The target is an anti-sigma factor antagonist from Streptomycetaceae: MSTLGINVSEAPPRTTIALTGELDLETCPQVTTVTDELRLRGTTLRVDLSGVTFIGSTSLNMLLSLRLRAEAEGGTLELTGLQHQAERVLALTGTRDLFRILPSVPPVAPGVVGACC

The starting antibody Fv has a heavy chain (HC) and a light chain (LC), each numbered sequentially: VH: EVQLVQSGAEVKKPGASVKVSCKASGYGATVGFMHWVRQAPGQGLEWMGRILLLNGQTNYAQKFQGRVTMTRDTSISTAYMELSRLRSDDTAVYYCARKDLKYWGQGTLVTVSS VL: QSVLTQPPSVSEAPRQRVTISCSGSSSNLGRDDPHWYQQLPGKAPKLLIYYANKRAAGVSDRFSGSKSGTSASLAISGLQSEDEADYYCAAWDSRRLAEVFGGGTKLTVL

Modelled complex:
Amino acid sequence: MSTLGINVSEAPPRTTIALTGELDLETCPQVTTVTDELRLRGTTLRVDLSGVTFIGSTSLNMLLSLRLRAEAEGGTLELTGLQHQAERVLALTGTRDLFRILPSVPPVAPGVVGACC
Amino acid sequence: EVQLVQSGAEVKKPGASVKVSCKASGYGATVGFMHWVRQAPGQGLEWMGRILLLNGQTNYAQKFQGRVTMTRDTSISTAYMELSRLRSDDTAVYYCARKDLKYWGQGTLVTVSS
Amino acid sequence: QSVLTQPPSVSEAPRQRVTISCSGSSSNLGRDDPHWYQQLPGKAPKLLIYYANKRAAGVSDRFSGSKSGTSASLAISGLQSEDEADYYCAAWDSRRLAEVFGGGTKLTVL
Repeated sequence: MSTLGINVSEAPPRTTIALTGELDLETCPQVTTVTDELRLRGTTLRVDLSGVTFIGSTSLNMLLSLRLRAEAEGGTLELTGLQHQAERVLALTGTRDLFRILPSVPPVAPGVVGACC
Repeated sequence: EVQLVQSGAEVKKPGASVKVSCKASGYGATVGFMHWVRQAPGQGLEWMGRILLLNGQTNYAQKFQGRVTMTRDTSISTAYMELSRLRSDDTAVYYCARKDLKYWGQGTLVTVSS
Repeated sequence: QSVLTQPPSVSEAPRQRVTISCSGSSSNLGRDDPHWYQQLPGKAPKLLIYYANKRAAGVSDRFSGSKSGTSASLAISGLQSEDEADYYCAAWDSRRLAEVFGGGTKLTVL
């Protein structure tokens, strides 16, 4: 049975959702349930995937849908913490340029789910 | 749709604590945020905080930091709000609410009197 | 002291139109589109308007909302006696990291 941890951190104008574990058909709806309750207007929603070692079509579709929603509401979506497998999926599917992706930078001072959903 | 049923009215003395429960049903009952809002007699609405039901992460309004504790038991789809060191001005109806304050419980009257 | 400012009361005759104002600041209404709630005596609040101008399911088209800058308005047309209630605006405040409410407006239909 798949498990997923979701942590929400708010530091306006940014809201960060850190995901840990498996993003699949069973767990992506949990992410959507949480994000549906967030007001995205005027915010940058950052999805931190550093705890997610694998994405497939389910998680990719969820992320694409979340990007569309954020833009429709006057916010933006950023991705951070992509591991090698996730980077390859975005490259092979041609979707990398659709996302704003932050480079991984070591801390110095105080980054396809898939159709869950 | 979400339905929220709260525990019954309580009478407390100053200095005591109260723990109000809110049982949720419907889609997403164990995942999203549960908010707590209170209303003193004849007064307006006052947001107290929220808890992410999936993992128990909380965010409390500054006024209640140190006195409020929000918890949940996902096995019975129930959230709790506990307010300690009660004072007479904590007399209020306490509401739970879901889906960005769209669905509200029926309210729980807490009376603090000596 | 409510963070959002509403008039404490408004009144108007049946079948007329009334507006209820809500004033905030850059950290709340300047960044967020507010919700509006109706509260009948002894009842829990009921969502009327979300995201400034969208009506909740089952809410009459006599209710409408708008926002400009750090101010918002709820308008009620065709006033009926059952519209007598308290009305609250609410918004997320990014500085407080909290939901903030107006002090409420009591509507009387005379």

All structures and effects on binding here are computed, and none has been measured.

Problem: What happens when HC changes from G to K at position 32?

Solution: Predicted affinity decreases sharply. The glycine only grazes target T33 and E37, and the lysine mutant cannot be placed reliably on the target. There may be no room for a long side chain here.

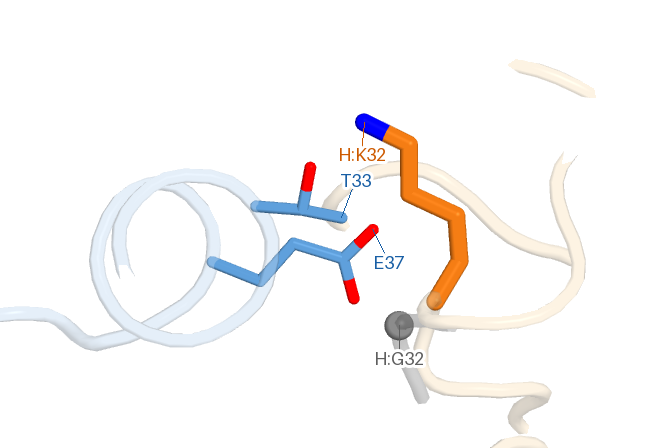
G to K at HC position 32 near target T33 and E37, with the old residue gray, the new one orange and the target's residues blue. Throughout, dashed lines are the polar contacts of just the one model drawn; the discussion ignores those that don't recur across predictions.

Problem: How does F to W at HC position 33 fare?

Solution: Computed binding goes up, and the change is kept. The phenylalanine lies against target E37 and L38, with a backbone hydrogen bond to E37. Tryptophan touches target V8, V34 and E37 and bonds to the V34 backbone, so its larger ring may help by spanning strand and helix. Meanwhile, target E37 trades a salt bridge with HC R98 for hydrogen bonds with HC H35 and D100, ending up near the latter's like charge.

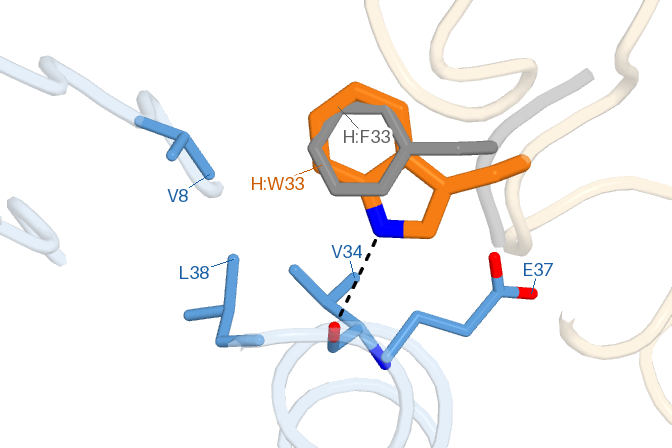
F to W at HC position 33, with target V8, V34, E37 and L38.

Problem: What about L to F at HC position 54 together with W to R at LC position 92?

Solution: This mutant is a better predicted binder and becomes the best design so far. Where leucine touches only target I6, HC F54 also reaches L4 and Q30. LC R92 exchanges tryptophan's contact with target R39 for a salt bridge to E10. The wider aromatic surface, the new charge pair or both could be responsible.

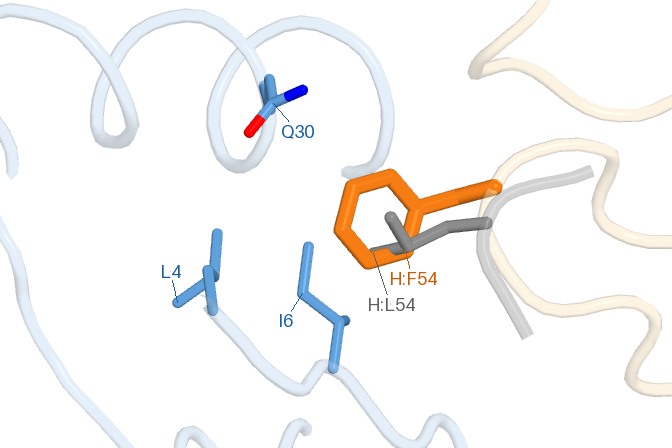
L to F at HC position 54, with target L4, I6 and Q30.

Problem: What follows from N to K at HC position 55?

Solution: The calculation strongly disfavors it and finds no dependable bound arrangement. Asparagine hydrogen-bonds to the backbone of target I6, and its short amide probably fits this strand in a way lysine cannot.

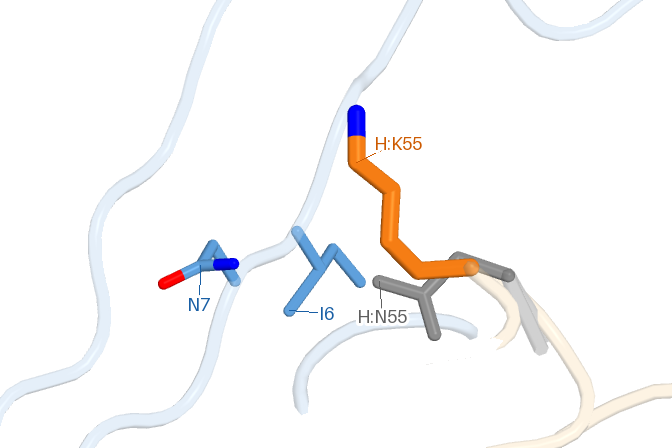
N to K at HC position 55, with target I6 and N7.

Problem: Does V to Q at HC position 31 help or hurt?

Solution: Predicted affinity decreases. Valine rests against Q30 and T33 on the target's helix. Glutamine adds a hydrogen bond to T33 but leaves Q30, and HC F54 loses target L4. The new bond apparently does not repay the lost packing.

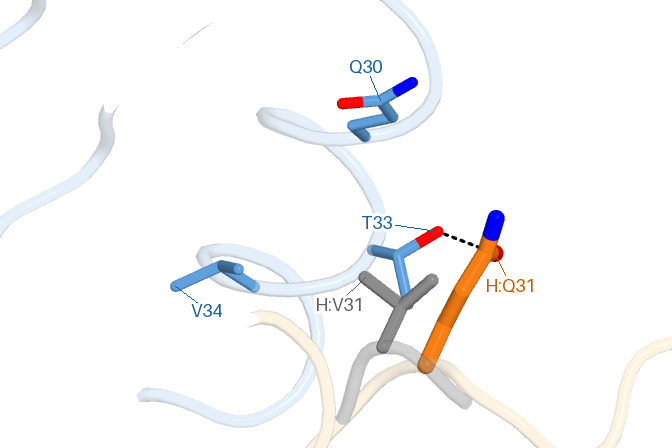
V to Q at HC position 31, with target Q30, T33 and V34.

Problem: What is the effect of D to N at HC position 100?

Solution: Predicted affinity increases, and the change is carried forward. Aspartate's salt bridge with target R39 gives way to an asparagine that sits against target E37 and hydrogen-bonds to its backbone. A neutral amide plausibly relieves repulsion from E37, while R39 still has acidic partners in LC D32 and E99.

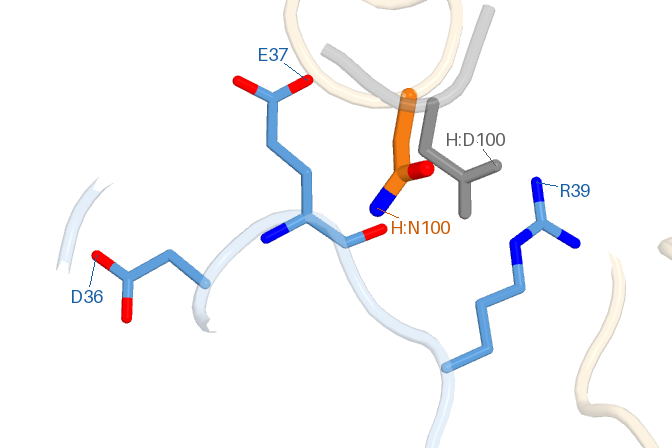
D to N at HC position 100, with target D36, E37 and R39.

Problem: How does the design respond to R to K at HC position 98 plus L to T at LC position 97?

Solution: Computed binding goes down steeply. At this stage HC R98 only brushes target E37, and lysine makes no lasting contact. LC L97 covers target E10 and P12, whereas the smaller threonine hardly reaches E10. HC W33 also loses its backbone hydrogen bond to target E37. The blame cannot be divided between the changes.

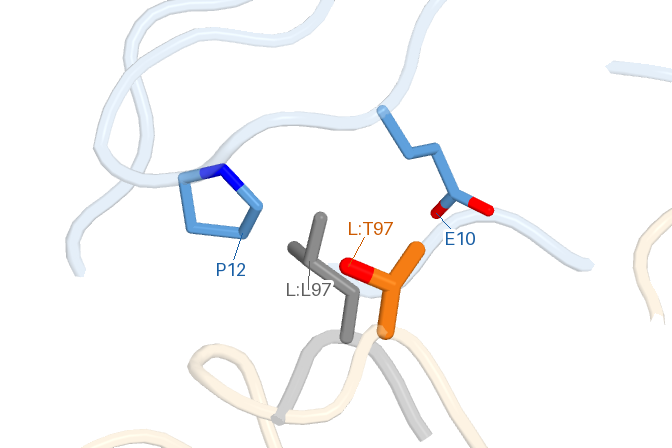
L to T at LC position 97, with target E10 and P12.

Problem: What does G to F at HC position 32 do?

Solution: It gives a much poorer predicted binder. The ring engages target T33 and E37 no more than glycine does, while HC W33 loses its backbone bond to E37 and HC F54 leaves target L4 and G5. Together with the lysine mutant, this suggests that bulk here displaces the neighboring residues.

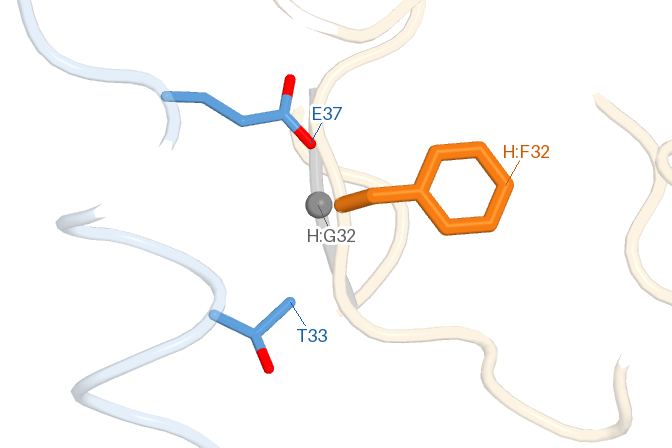
G to F at HC position 32, with target T33 and E37.

Problem: Where does E to I at LC position 99 lead?

Solution: Predicted affinity decreases greatly, and the modelled complex becomes uncertain. Glutamate forms a salt bridge with target R39. Isoleucine cannot, which probably leaves that arginine's charge poorly compensated.

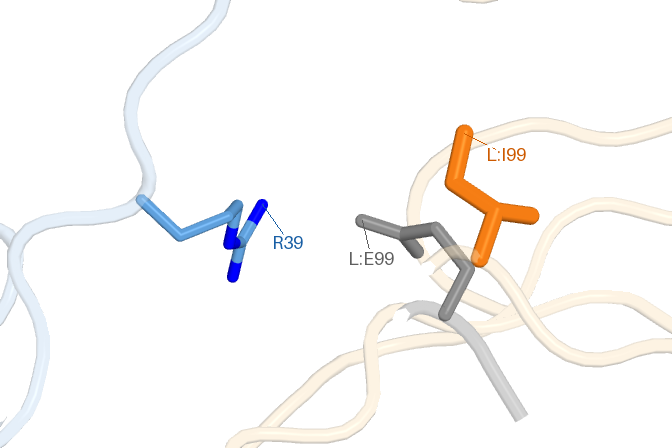
E to I at LC position 99, with target R39.

Problem: What comes of F to R at HC position 54 with D to N at LC position 32?

Solution: The pair is disfavored by the calculation. HC R54 hydrogen-bonds to target Q30 and the L4 backbone, but gives up the ring's packing across L4, G5 and I6. LC D32 lies against target R39 in a salt bridge, while asparagine holds on to nothing. Either loss could outweigh the new bonds.

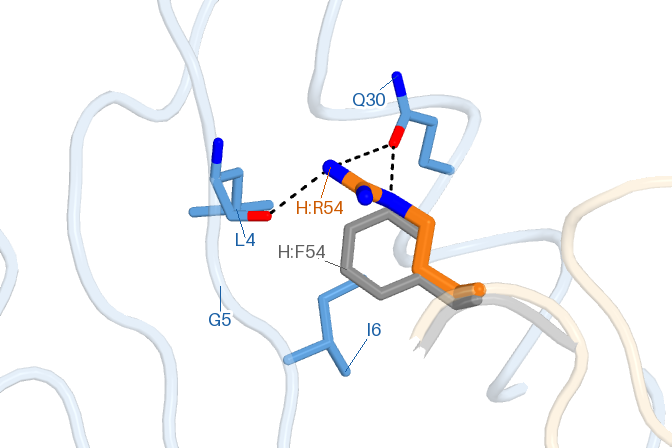
F to R at HC position 54, with target L4, G5, I6 and Q30.

Problem: How about L to N at HC position 52 alongside D to Y at LC position 32?

Solution: Computed binding goes far down, leaving no trustworthy structure to inspect. The changes remove the hydrophobic HC side chain that meets target V34 and the LC charge that pairs with target R39, and either may matter.

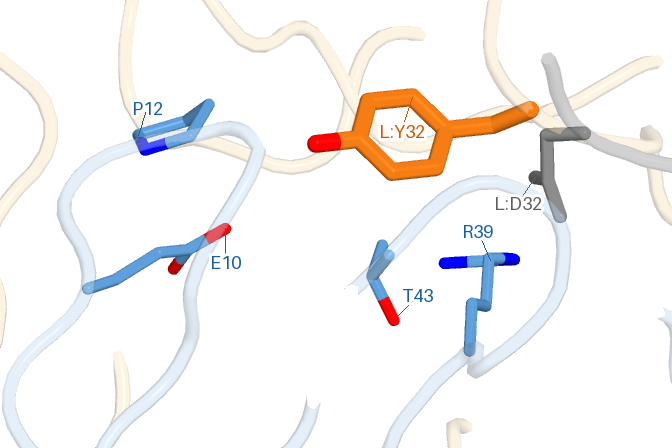
D to Y at LC position 32, with target E10, P12, R39 and T43.

Problem: What if G to S at HC position 28 accompanies D to N at LC position 32?

Solution: The mutant is a far poorer predicted binder, and its placement is unresolved. HC G28 only skims target T33, so its contacts explain little, though glycine may permit a particular loop shape. Losing the LC salt bridge to target R39 is again a possible cause.

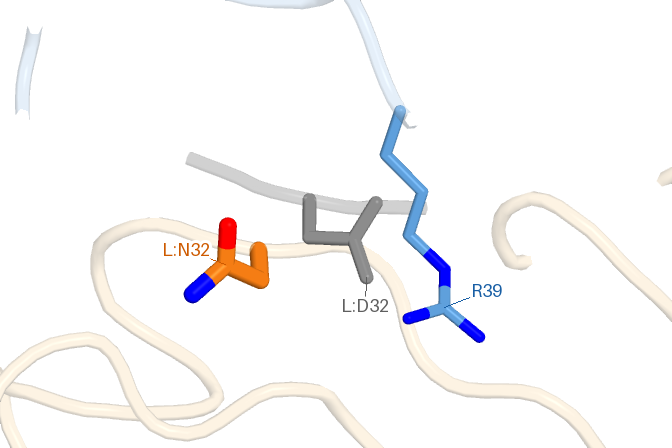
D to N at LC position 32, with target R39.

Problem: What results from W to F at HC position 33 combined with R to Q at LC position 31?

Solution: The calculation favors this mutant, and both changes are kept. The restored HC F33 retains tryptophan's contacts with target V8 and E37 and adds L38. LC R31 hydrogen-bonds to the backbone of target G42, whereas glutamine merely grazes R41. Since tryptophan was favored earlier, either the intervening changes alter the preference at HC position 33 or LC Q31 supplies the gain.

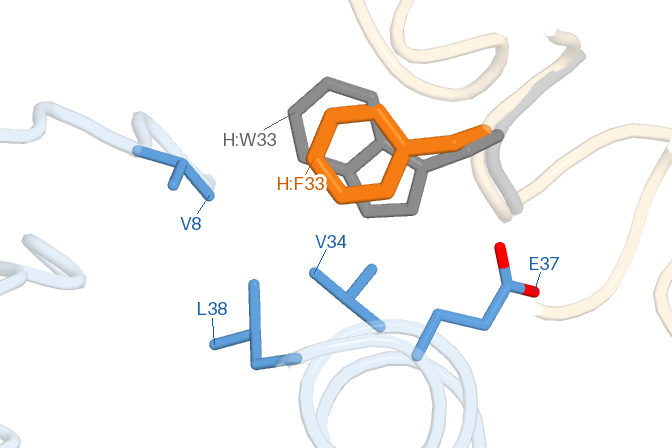
W to F at HC position 33, with target V8, V34, E37 and L38.

Problem: How do A to H at LC position 90 and L to W at LC position 97 fare together?

Solution: Computed binding goes down. Alanine has no stable target contact, and histidine only just reaches target R39. Tryptophan gains a hydrogen bond to the backbone of target E10 but loses leucine's contact with P12. LC R92 also comes close to the like charge of target R39, another possible cost.

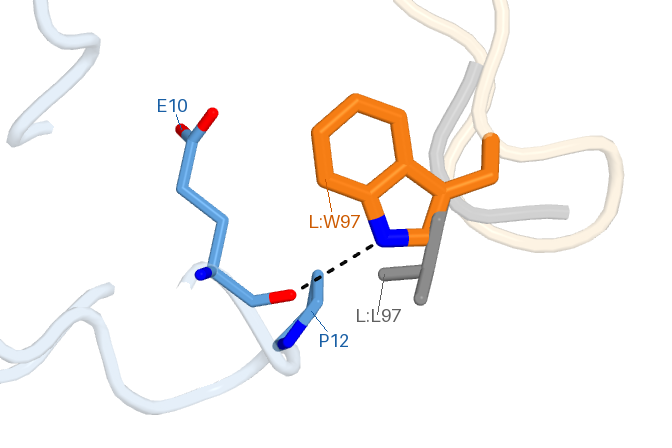
L to W at LC position 97, with target E10 and P12.

Problem: What happens with V to S at HC position 31?

Solution: Predicted affinity decreases. Serine keeps valine's contact with target T33 but, like glutamine, loses Q30. A branched, nonpolar side chain seems better suited to this helix surface.

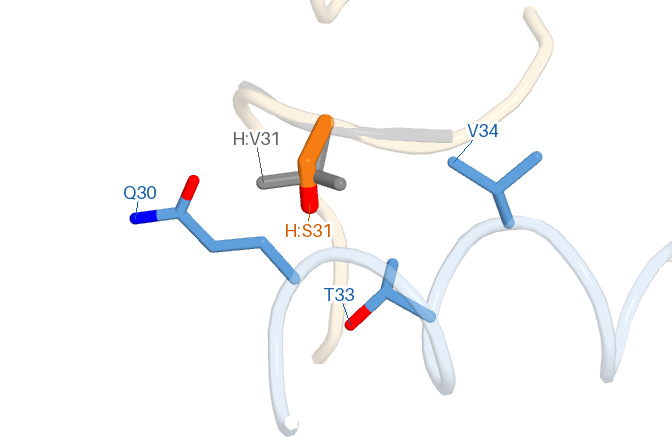
V to S at HC position 31, with target Q30, T33 and V34.

Problem: What does Y to N at LC position 51 do?

Solution: Computed binding stays about level, and the change is not kept. Tyrosine makes only glancing contact with target R39 and asparagine has no persistent partner, so little appears to be at stake.

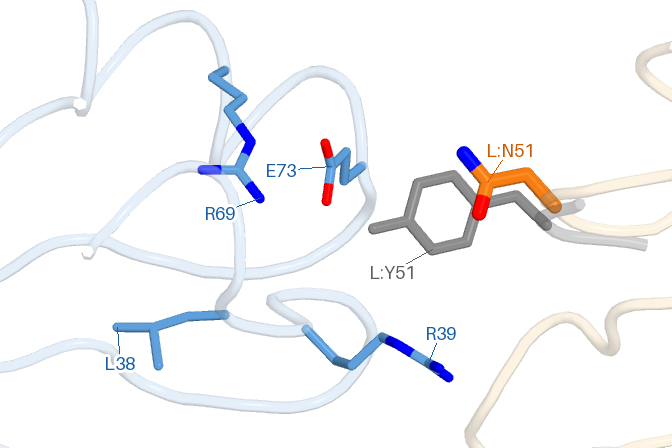
Y to N at LC position 51, with target L38, R39, R69 and E73.

The best design overall is a far better predicted binder than the start, and its interface is modelled with confidence. It differs by HC F54, HC N100, LC Q31 and LC R92: VH: EVQLVQSGAEVKKPGASVKVSCKASGYGATVGFMHWVRQAPGQGLEWMGRILLFNGQTNYAQKFQGRVTMTRDTSISTAYMELSRLRSDDTAVYYCARKNLKYWGQGTLVTVSS VL: QSVLTQPPSVSEAPRQRVTISCSGSSSNLGQDDPHWYQQLPGKAPKLLIYYANKRAAGVSDRFSGSKSGTSASLAISGLQSEDEADYYCAARDSRRLAEVFGGGTKLTVL

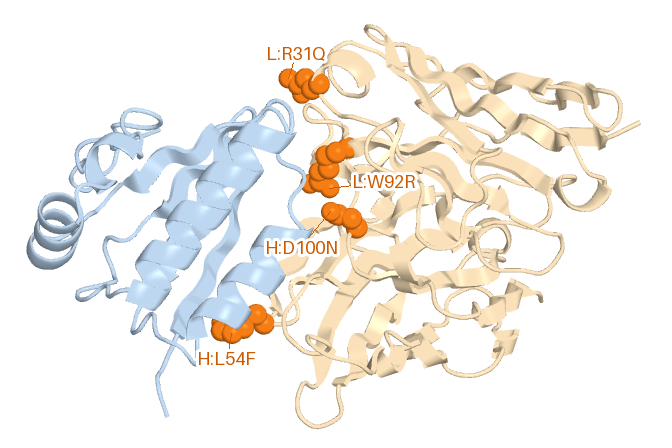
The final complex, with the target pale blue, the binder pale orange and side chains that differ from the start as orange spheres.

Against the target's strand and helix, the predictions favor nonpolar packing combined with hydrogen bonds to the backbone. Aromatic HC F54 covers target L4 to I6 and Q30, and an aromatic ring at HC position 33 meets target V8 and E37. Aliphatic HC V31 and L52 rest on the helix. The amides of HC N55, Q57 and N100 bond to the backbone of target I6, V8 and E37, respectively.

Elsewhere they favor complementary charge: LC D32 and E99 for target R39, LC D33 for target R41, HC R50 and LC R92 for target E10, and HC R98 for target E37. Nonpolar LC L97 covers target P12. Several of these roles rest only on modelled contacts or paired changes.

The predictions argue against bulk at HC position 32, polar replacements for HC V31, lysine at HC position 55, an acid at HC position 100, and removing the LC acids around target R39. A new hydrogen bond should be weighed against the packing it displaces.